Designing a helical binder for a BlaI/MecI/CopY family regulator

A greasy groove with charged edges sets the chemical problem here. The target's helices present leucine, alanine and phenylalanine side chains, which favor nonpolar partners, while lysines, arginines and glutamates around them call for matched charges. A binder has to cover the first without neglecting the second. The target is a BlaI/MecI/CopY family transcriptional regulator from Alphaproteobacteria, a family best known for repressors of antibiotic resistance genes. The structures and the outcomes below are all computed: each effect reflects how a structure prediction model rates the interface, and no experiment has confirmed any of it.

Target sequence: MTPLPNPPELILLKALWAHGDMPVRRLHDVCASDLGWSFSSTRKTIDRMADKGFVSVHKGSGPAKVSARVSKTTTLARMARAFFGQVLEVDGPLPATAFSGSRLLSDEELDELEGLLDLRDH

Starting binder, 63 residues: MKLKNLTPKQRERYIELSAKGFLEKFLGEYSEIFKDEDDEEEIKEIFDELVEEVIEEEKEAAQ

Computed backbone of the complex, before any changes:
């Protein structure tokens, strides 16, 4: 069972995906303004991410380096599937009106979705 | 699955339309992390592929 990354973990992973492997201190420095927390908190979070399988921490002759163990594409797909699972597993996790004013759904598509939701529930 | 009252064609359409709504919600929730246009486009492509996978899974589950 592999949990989904939380927002701070995603910030750290995004830096690794964008810049490649880097020392723990550099990873913290790259992410510090987004995280808003101390180096100690970042280090503890990285250790927990390693336990979850999101990263590897490599100790060699130099400073410890962090590598992403999950790809951006696979991670985003898992997160998207978790959101999408709400559509399939729960009776209307959001009513069609929750999508009103959507920039991705036209008024005609909203009407069509409302009709399909009515059919699903009856 | 909770889609038993829909025909196969209606299930596909429901999945397509619902995915658009959830894509917008997903982008809104993670907008502070995935801010640039390249990230947004990549996420949309992942959603499009996922929709195709979910439709295929629904067809297999319904047989």
């Amino acid at each position: 069972m592999t949990p989904l990354p939380n927002p701070p973990e995603l910030i750290l992973l995004k830096a690794l995906w964008a810049h490649g492997d880097m020392p723990v201190r550099r990873l913290h420095d790259v992410c510090a303004s987004d995280l808003g927390w101390s180096f100690s908190s970042t280090r503890k979070t990285i250790d927990r991410m390693a336990d979850k399988g999101f990263v590897s921490v490599h100790k060699g002759s130099g400073p410890a380096k962090v590598s992403a163990r999950v790809s951006k594409t696979t991670t985003l797909a898992r997160m998207a599937r978790a959101f999408f699972g709400q559509v399939l597993e729960v009776d209307g996790p959001l009513p069609a009106t929750a999508f009103s004013g959507s920039r991705l759904l036209s008024d005609e598509e909203l009407d069509e979705l409302e009709g399909l939701l009515d059919l699903r529930d009856h | 699955m909770k889609l038993k009252n829909l025909t196969p064609k209606q299930r596909e359409r429901y999945i397509e339309l619902s995915a658009k709504g959830f894509l917008e919600k997903f982008l809104g929730e993670y907008s502070e992390i995935f801010k640039d246009e390249d990230d947004e486009e990549e996420i949309k492509e992942i959603f499009d592929e996922l929709v195709e996978e979910v439709i295929e899974e629904e067809k297999e589950a319904a047989q």

The binder is a short leading loop and two helices joined by a second loop. On helix 1, Leu17, Phe22, Phe26, Tyr30 and Ile33 face the target's nonpolar surface; on helix 2, Ile43, Ile46, Phe47, Leu50 and Val54 do the same. Charged binder residues work at the edges: Arg13 pairs with target Glu112, Lys20 with Glu109, Asp39 with Lys14 and Lys72, and Glu53 and Glu57 with Arg81. This design is the first template, the version on which each change is made.

Trial 1 makes p.Phe47Ile/p.Leu50Trp/p.Glu58Lys on helix 2, and the set is predicted to weaken binding, so the template stays. In the template, Phe47 lies on target Ala80, Leu50 touches Ala80, Arg81 and Phe84, and Glu58 only grazes Leu88. The model does not place the variant reliably, so there are no new contacts to read. Bulky Trp50 may crowd the small Ala80, but the three changes cannot be separated.

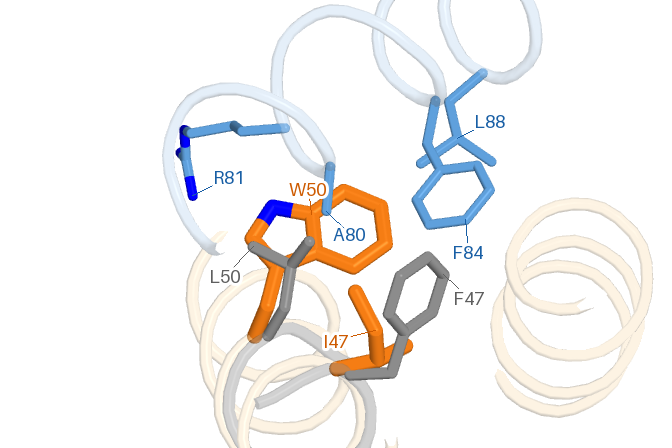
Close-up of p.Leu50Trp and p.Phe47Ile, with the old side chains gray, the new ones orange, and target residues Ala80, Arg81, Phe84 and Leu88 blue. The close-ups each come from a single predicted structure, whose polar contacts are dashed; the description keeps to bonds found in a majority of the models.

Trial 2 is a single change in the middle of helix 1, p.Phe26Asn, and it underperforms the template in silico. Phe26 sits against target Met79 and Phe83. The variant has no dependable modelled pose, but the likely reason is simple: asparagine is polar and offers little to two nonpolar side chains. The template is kept.

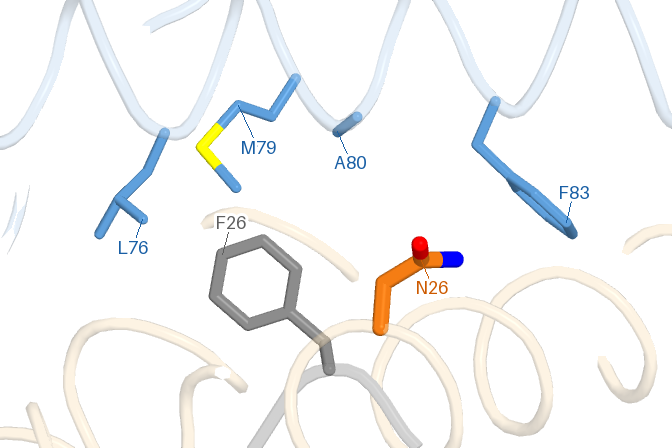
Close-up of p.Phe26Asn near target residues Leu76, Met79, Ala80 and Phe83.

Trial 3 combines p.Leu17His/p.Glu24Trp/p.Glu40Tyr, with a predicted loss against the unchanged template. Leu17 contacts Glu109, Glu112 and Leu113 of the target. Glu24 hydrogen-bonds to Ser102 and to the backbone of Arg103, and Glu40 forms a salt bridge with Arg103. Tryptophan and tyrosine carry no negative charge to offer that arginine, which may contribute, though the variant's pose is too uncertain to show what replaces the old contacts.

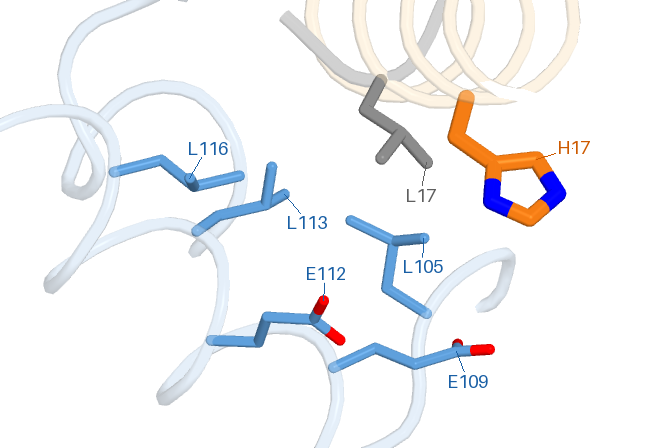
Close-up of p.Leu17His near target residues Leu105, Glu109, Glu112, Leu113 and Leu116.

Trial 4 trims and reshapes helix 2 with p.Phe47Val/p.Leu50Ile/p.Val54Ile, and predicted affinity is essentially unchanged. Val47 meets target Phe84 instead of Ala80, Ile50 keeps Arg81 and Phe84 but gives up Ala80, and Ile54 adds Leu88 to Phe84. Elsewhere, Leu6 and Leu23 each lose a contact. Exchanging one nonpolar side chain for another probably preserves the character of this surface. The template does not change.

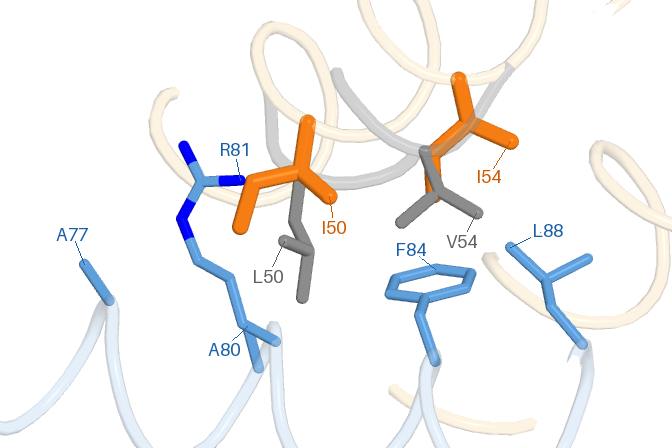
Close-up of p.Leu50Ile and p.Val54Ile near target residues Ala77, Ala80, Arg81, Phe84 and Leu88.

Trial 5 changes one helix 1 residue, p.Phe22Trp, and comes out level with the template in silico. Phe22 touches target Phe83, Val87 and Phe99; Trp22 keeps the first two and trades Phe99 for Gln86 and Leu94. The model also drops Met1's contact with Leu88 and Glu57's salt bridge with Arg81. One aromatic ring stands in for another, which may be why little moves. The template carries on as before.

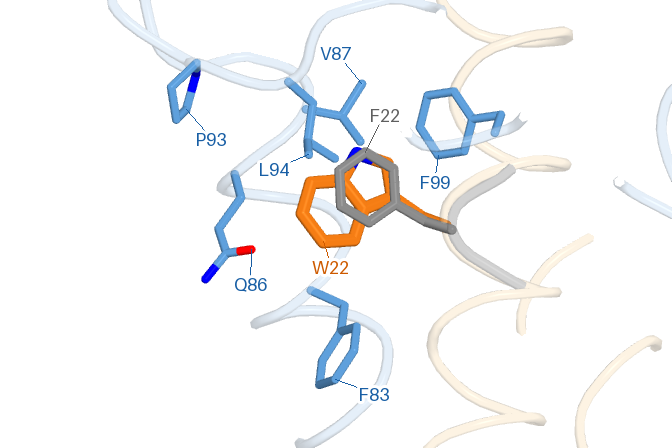
Close-up of p.Phe22Trp near target residues Phe83, Gln86, Val87, Pro93, Leu94 and Phe99.

Trial 6 introduces p.Leu23Met/p.Glu24Asn/p.Phe34Lys, and predicted affinity is lower. Leu23 rests on target Leu104, Glu24 hydrogen-bonds around Ser102 and Arg103, and Phe34, in the loop between the helices, fills a space between Leu10, Lys14 and Leu76. A lysine at 34 would bring positive charge toward Lys14 and two leucines, a plausible source of trouble. With no trustworthy pose and three changes at once, that remains a guess, and the template holds.

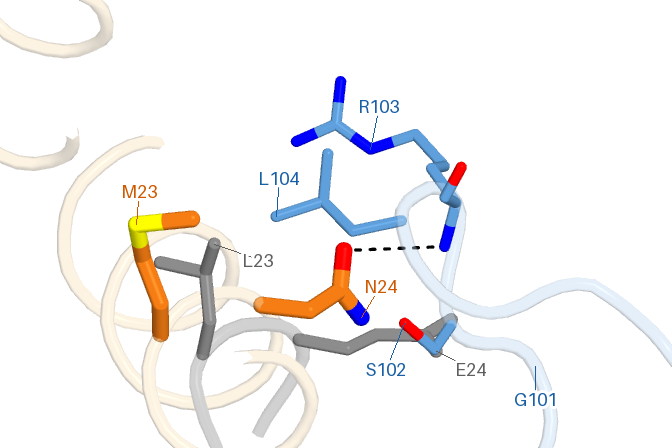
Close-up of p.Glu24Asn and p.Leu23Met near target residues Gly101, Ser102, Arg103 and Leu104.

Trial 7 tests p.Leu17Arg/p.Ala19Ile/p.Ile43Lys, which is predicted to weaken binding. Leu17 lies against Glu109, Glu112 and Leu113, Ala19 against Phe84, and Ile43, on helix 2, against Leu76. The model gives no reliable placement for the variant. Lys43 would set a charge against a leucine, a poor match, but neither it nor its companions can be singled out. The template remains.

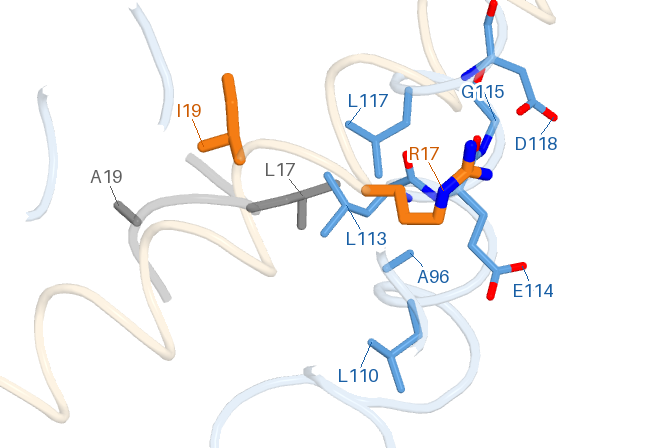
Close-up of p.Leu17Arg and p.Ala19Ile, the variant laid onto the earlier design's pose, with target residues including Leu110, Leu113, Glu114 and Leu117.

Trial 8 pairs p.Lys20Leu/p.Lys25Arg on helix 1, and the prediction is close to a tie. Lys20 touches Leu104 and Leu105 and forms a salt bridge with target Glu109; Leu20 retains only Leu105. Lys25 has no steady partner, whereas Arg25 reaches Phe99. The lost charge pair and the added contact may offset each other. The template is not replaced.

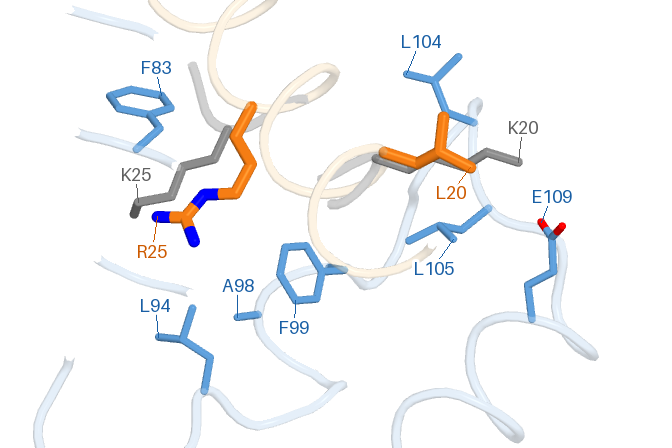
Close-up of p.Lys20Leu and p.Lys25Arg near target residues including Phe99, Leu104, Leu105 and Glu109.

Trial 9 joins p.Phe22Ser on helix 1 to p.Glu42Leu on helix 2, and the pair outperforms the template in silico by a wide margin, so it becomes the new template. Ser22 gives up Phe83, Val87 and Phe99 and touches Phe84 instead. Glu42 had a salt bridge with Lys72 and a hydrogen bond to Thr73; Leu42 loses both but lies on Lys72 and Leu76. Tyr14 also gains Leu88, and Lys25 gains Phe83. Leucine suits nonpolar Leu76, which may help, but the trial cannot divide the gain between its two changes.

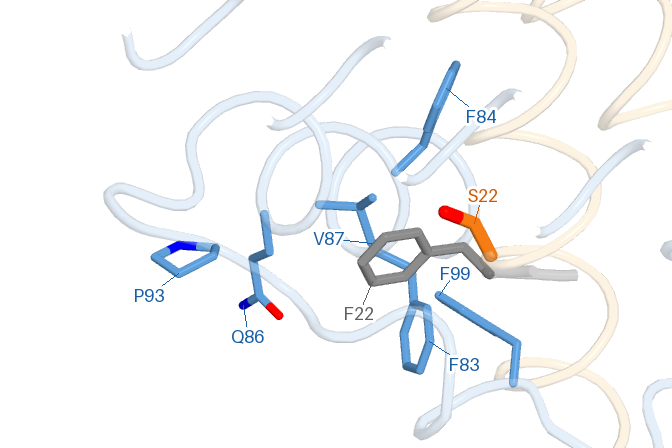
Close-up of p.Phe22Ser near target residues Phe83, Phe84, Gln86, Val87, Pro93 and Phe99.

Trial 10 changes both loops, p.Asn5Ser/p.Phe34Tyr, and underperforms the new template in silico. Ser5 still hydrogen-bonds to the target backbone, at Leu119 and Arg120, but loses Asn5's packing against Arg120 and His122. Tyr34 keeps Leu10 and Lys14 while losing Trp17 and Leu76. Tyrosine's added hydroxyl may fit this mostly nonpolar spot less well, although the loss could also come from position 5. The template from trial 9 stands.

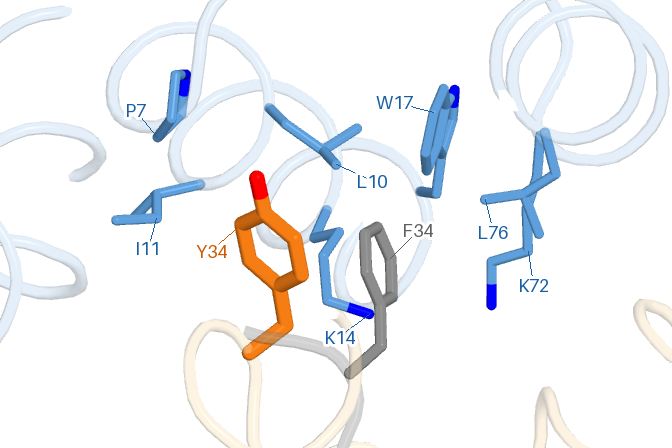
Close-up of p.Phe34Tyr near target residues Pro7, Leu10, Ile11, Lys14, Trp17, Lys72 and Leu76.

Trial 11 sets p.Leu17Ile/p.Lys25Leu/p.Glu29Met along helix 1, and predicted affinity is higher; this becomes the template. Ile17 keeps Glu112 and Leu113 but drops Glu109. Leu25 holds Phe83 and adds Phe99, and Met29 settles on Phe83, which Glu29 had scarcely reached. Replacing two charged side chains with nonpolar ones beside phenylalanines is a reasonable explanation, though the three changes arrive together.

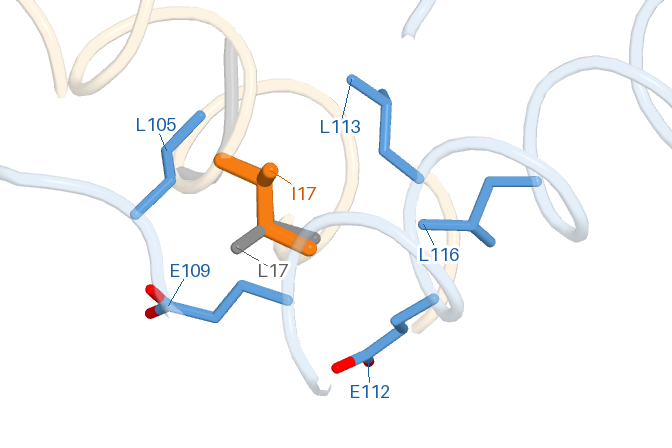
Close-up of p.Leu17Ile near target residues Leu105, Glu109, Glu112, Leu113 and Leu116.

Trial 12 makes p.Lys2Ile/p.Ile15Val, with a predicted loss. In the leading loop, Lys2 forms a salt bridge with target Asp91; Ile2 touches Leu88 instead. Val15 still meets Phe84, as Ile15 did, and Asn5 loses its packing on Arg120. The missing charge pair is the clearest difference, but the trial does not isolate it. The template is retained.

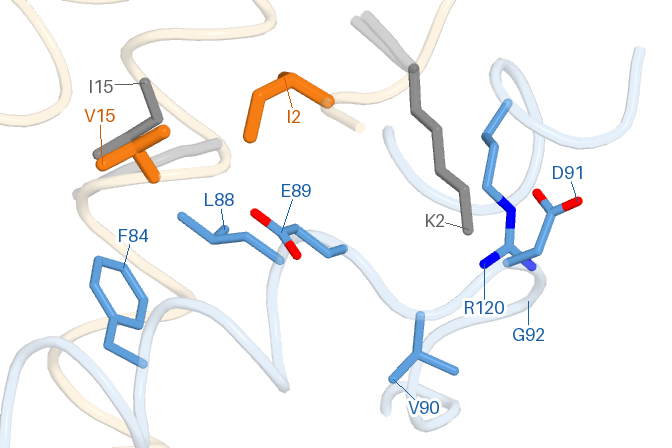
Close-up of p.Lys2Ile and p.Ile15Val near target residues including Phe84, Leu88, Asp91 and Arg120.

Trial 13 applies p.Met29Ile/p.Ile46Trp, and binding is predicted to be much weaker. Met29 lies on Phe83, and Ile46, on helix 2, lies on Leu76 and Ala77. No dependable pose emerges. The size of Trp46 beside small Ala77 is a possible cause, yet Ile29 cannot be cleared. The template is unchanged.

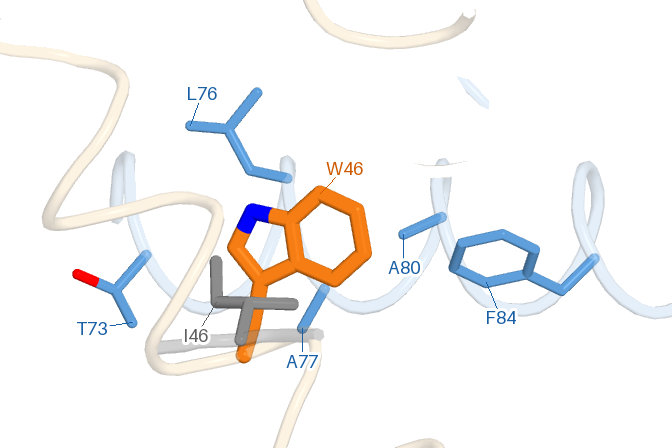
Close-up of p.Ile46Trp near target residues Thr73, Leu76, Ala77, Ala80 and Phe84.

Trial 14 reverses one earlier change by itself, p.Ile17Leu, and the model sees no real difference. Leu17 keeps Glu112 and Leu113 and adds Leu105 and Glu109. Both side chains are nonpolar and similar in size, so near equivalence is unsurprising. It also suggests that the gain in trial 11 owes little to Ile17. The template keeps isoleucine.

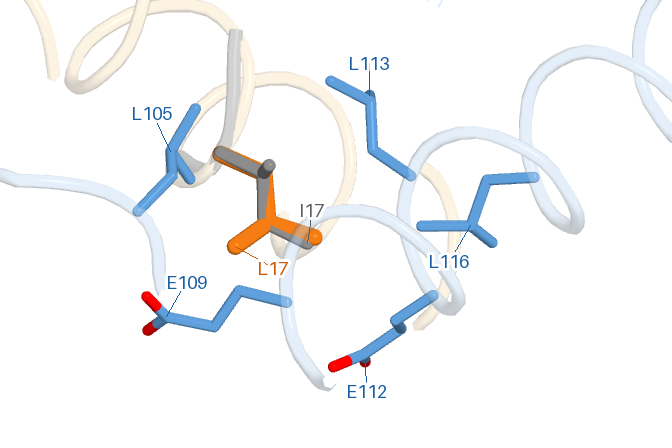
Close-up of p.Ile17Leu near target residues Leu105, Glu109, Glu112, Leu113 and Leu116.

Trial 15 brings in p.Glu24Ile/p.Glu57Ser, which is predicted to weaken binding. Ile24 stays near Ser102 and Leu104 and adds Leu105, but loses the hydrogen bonds to Ser102 and the Arg103 backbone. On helix 2, Ser57 loses the salt bridge with Arg81. Ser18 and Ser22 also lose their phenylalanine contacts. Giving up a charge pair may matter, but the two changes are not separated, and the template stays.

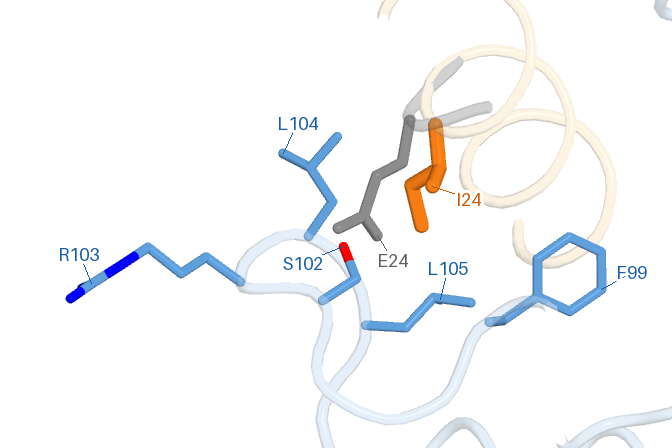
Close-up of p.Glu24Ile near target residues Phe99, Ser102, Arg103, Leu104 and Leu105.

Trial 16 places p.Ser18Asp/p.Asp39Tyr/p.Phe47Ser, and the predicted loss is large. Ser18 touches Phe84, Asp39 bridges Lys14 and Lys72, and Phe47 covers Ala80. The pose is unreliable. Tyrosine cannot supply the negative charge that Asp39 offers two lysines, one likely contributor among three. The template survives.

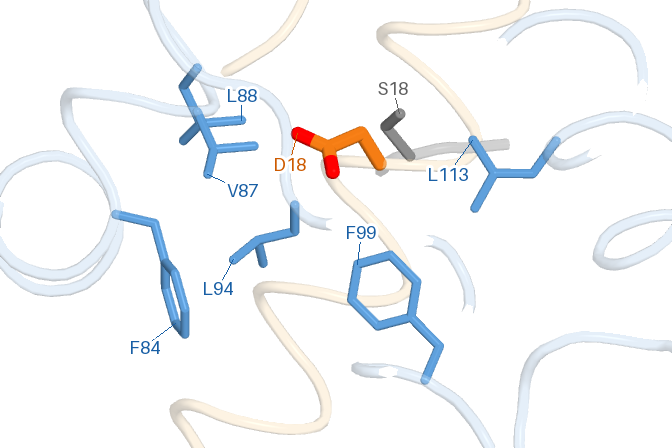
Close-up of p.Ser18Asp near target residues Phe84, Val87, Leu88, Leu94, Phe99 and Leu113.

Trial 17 is the lone change p.Glu24Lys on helix 1, and it is predicted to strengthen binding, giving a new template. Lys24 still lies against Ser102 and Leu104, but the hydrogen bonds to Ser102 and the Arg103 backbone are gone. The contacts do not explain the gain: lysine has fewer of them and brings a positive charge close to Arg103.

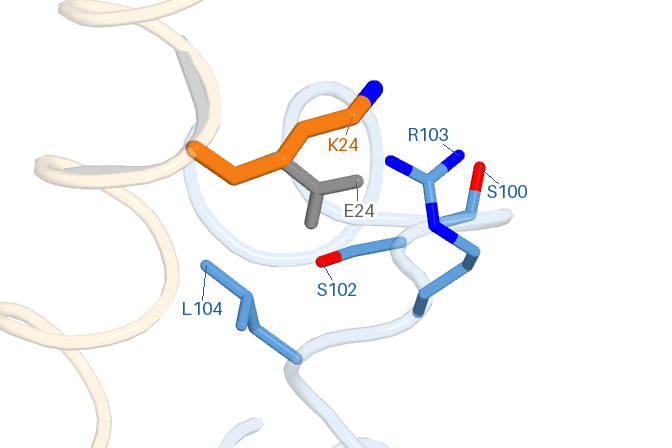
Close-up of p.Glu24Lys near target residues Ser100, Ser102, Arg103 and Leu104.

This last template is the overall best, and its predicted affinity is far higher than the starting design's. It carries p.Leu17Ile/p.Phe22Ser/p.Glu24Lys/p.Lys25Leu/p.Glu29Met/p.Glu42Leu.

Best design: MKLKNLTPKQRERYIEISAKGSLKLFLGMYSEIFKDEDDEELIKEIFDELVEEVIEEEKEAAQ

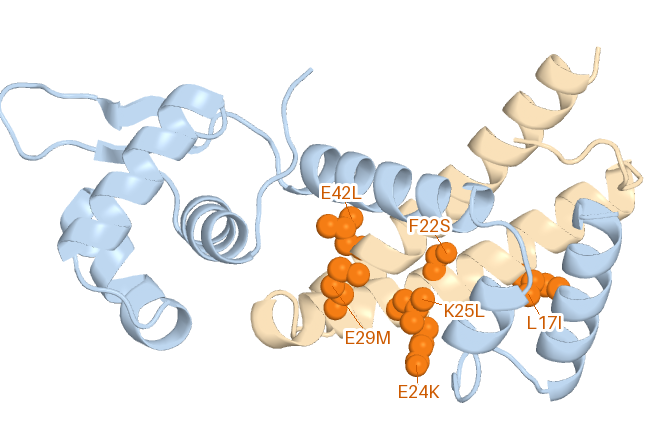
The whole final complex, with the target pale blue, the binder pale orange, and the side chains that differ from the start shown as orange spheres.

What does this target want from a binder? The predictions favor a nonpolar core along both helices. Position 26 gives the clearest evidence: phenylalanine lies against Met79 and Phe83, and asparagine alone costs predicted affinity. Position 17 accepts leucine or isoleucine about equally, while histidine and arginine appear only in losing sets. Leucine at 25 and methionine at 29 face Phe83 and come with a gain, though never tested apart. Leucine at 42, over Lys72 and Leu76, arrives with the largest gain, shared with serine at 22, where tryptophan merely matches phenylalanine. In the loop, phenylalanine at 34 looks preferable to lysine or tyrosine, with the same caution about combined changes.

On helix 2, medium nonpolar side chains at 47, 50 and 54 are interchangeable as a set, whereas sets with tryptophan at 46 or 50, or serine at 47, do worse. At the edges, it seems prudent to keep Lys2 near Asp91, Asp39 near Lys14 and Lys72, and Glu57 near Arg81, since sets that remove these charges lose ground. The salt bridge from Lys20 to Glu109 looks less critical. Position 24 favors lysine over glutamate for reasons the contacts leave open. What to avoid, then, is polar or charged groups against the leucines and phenylalanines, very bulky ones beside the alanines, and the loss of well-matched charges at the rim.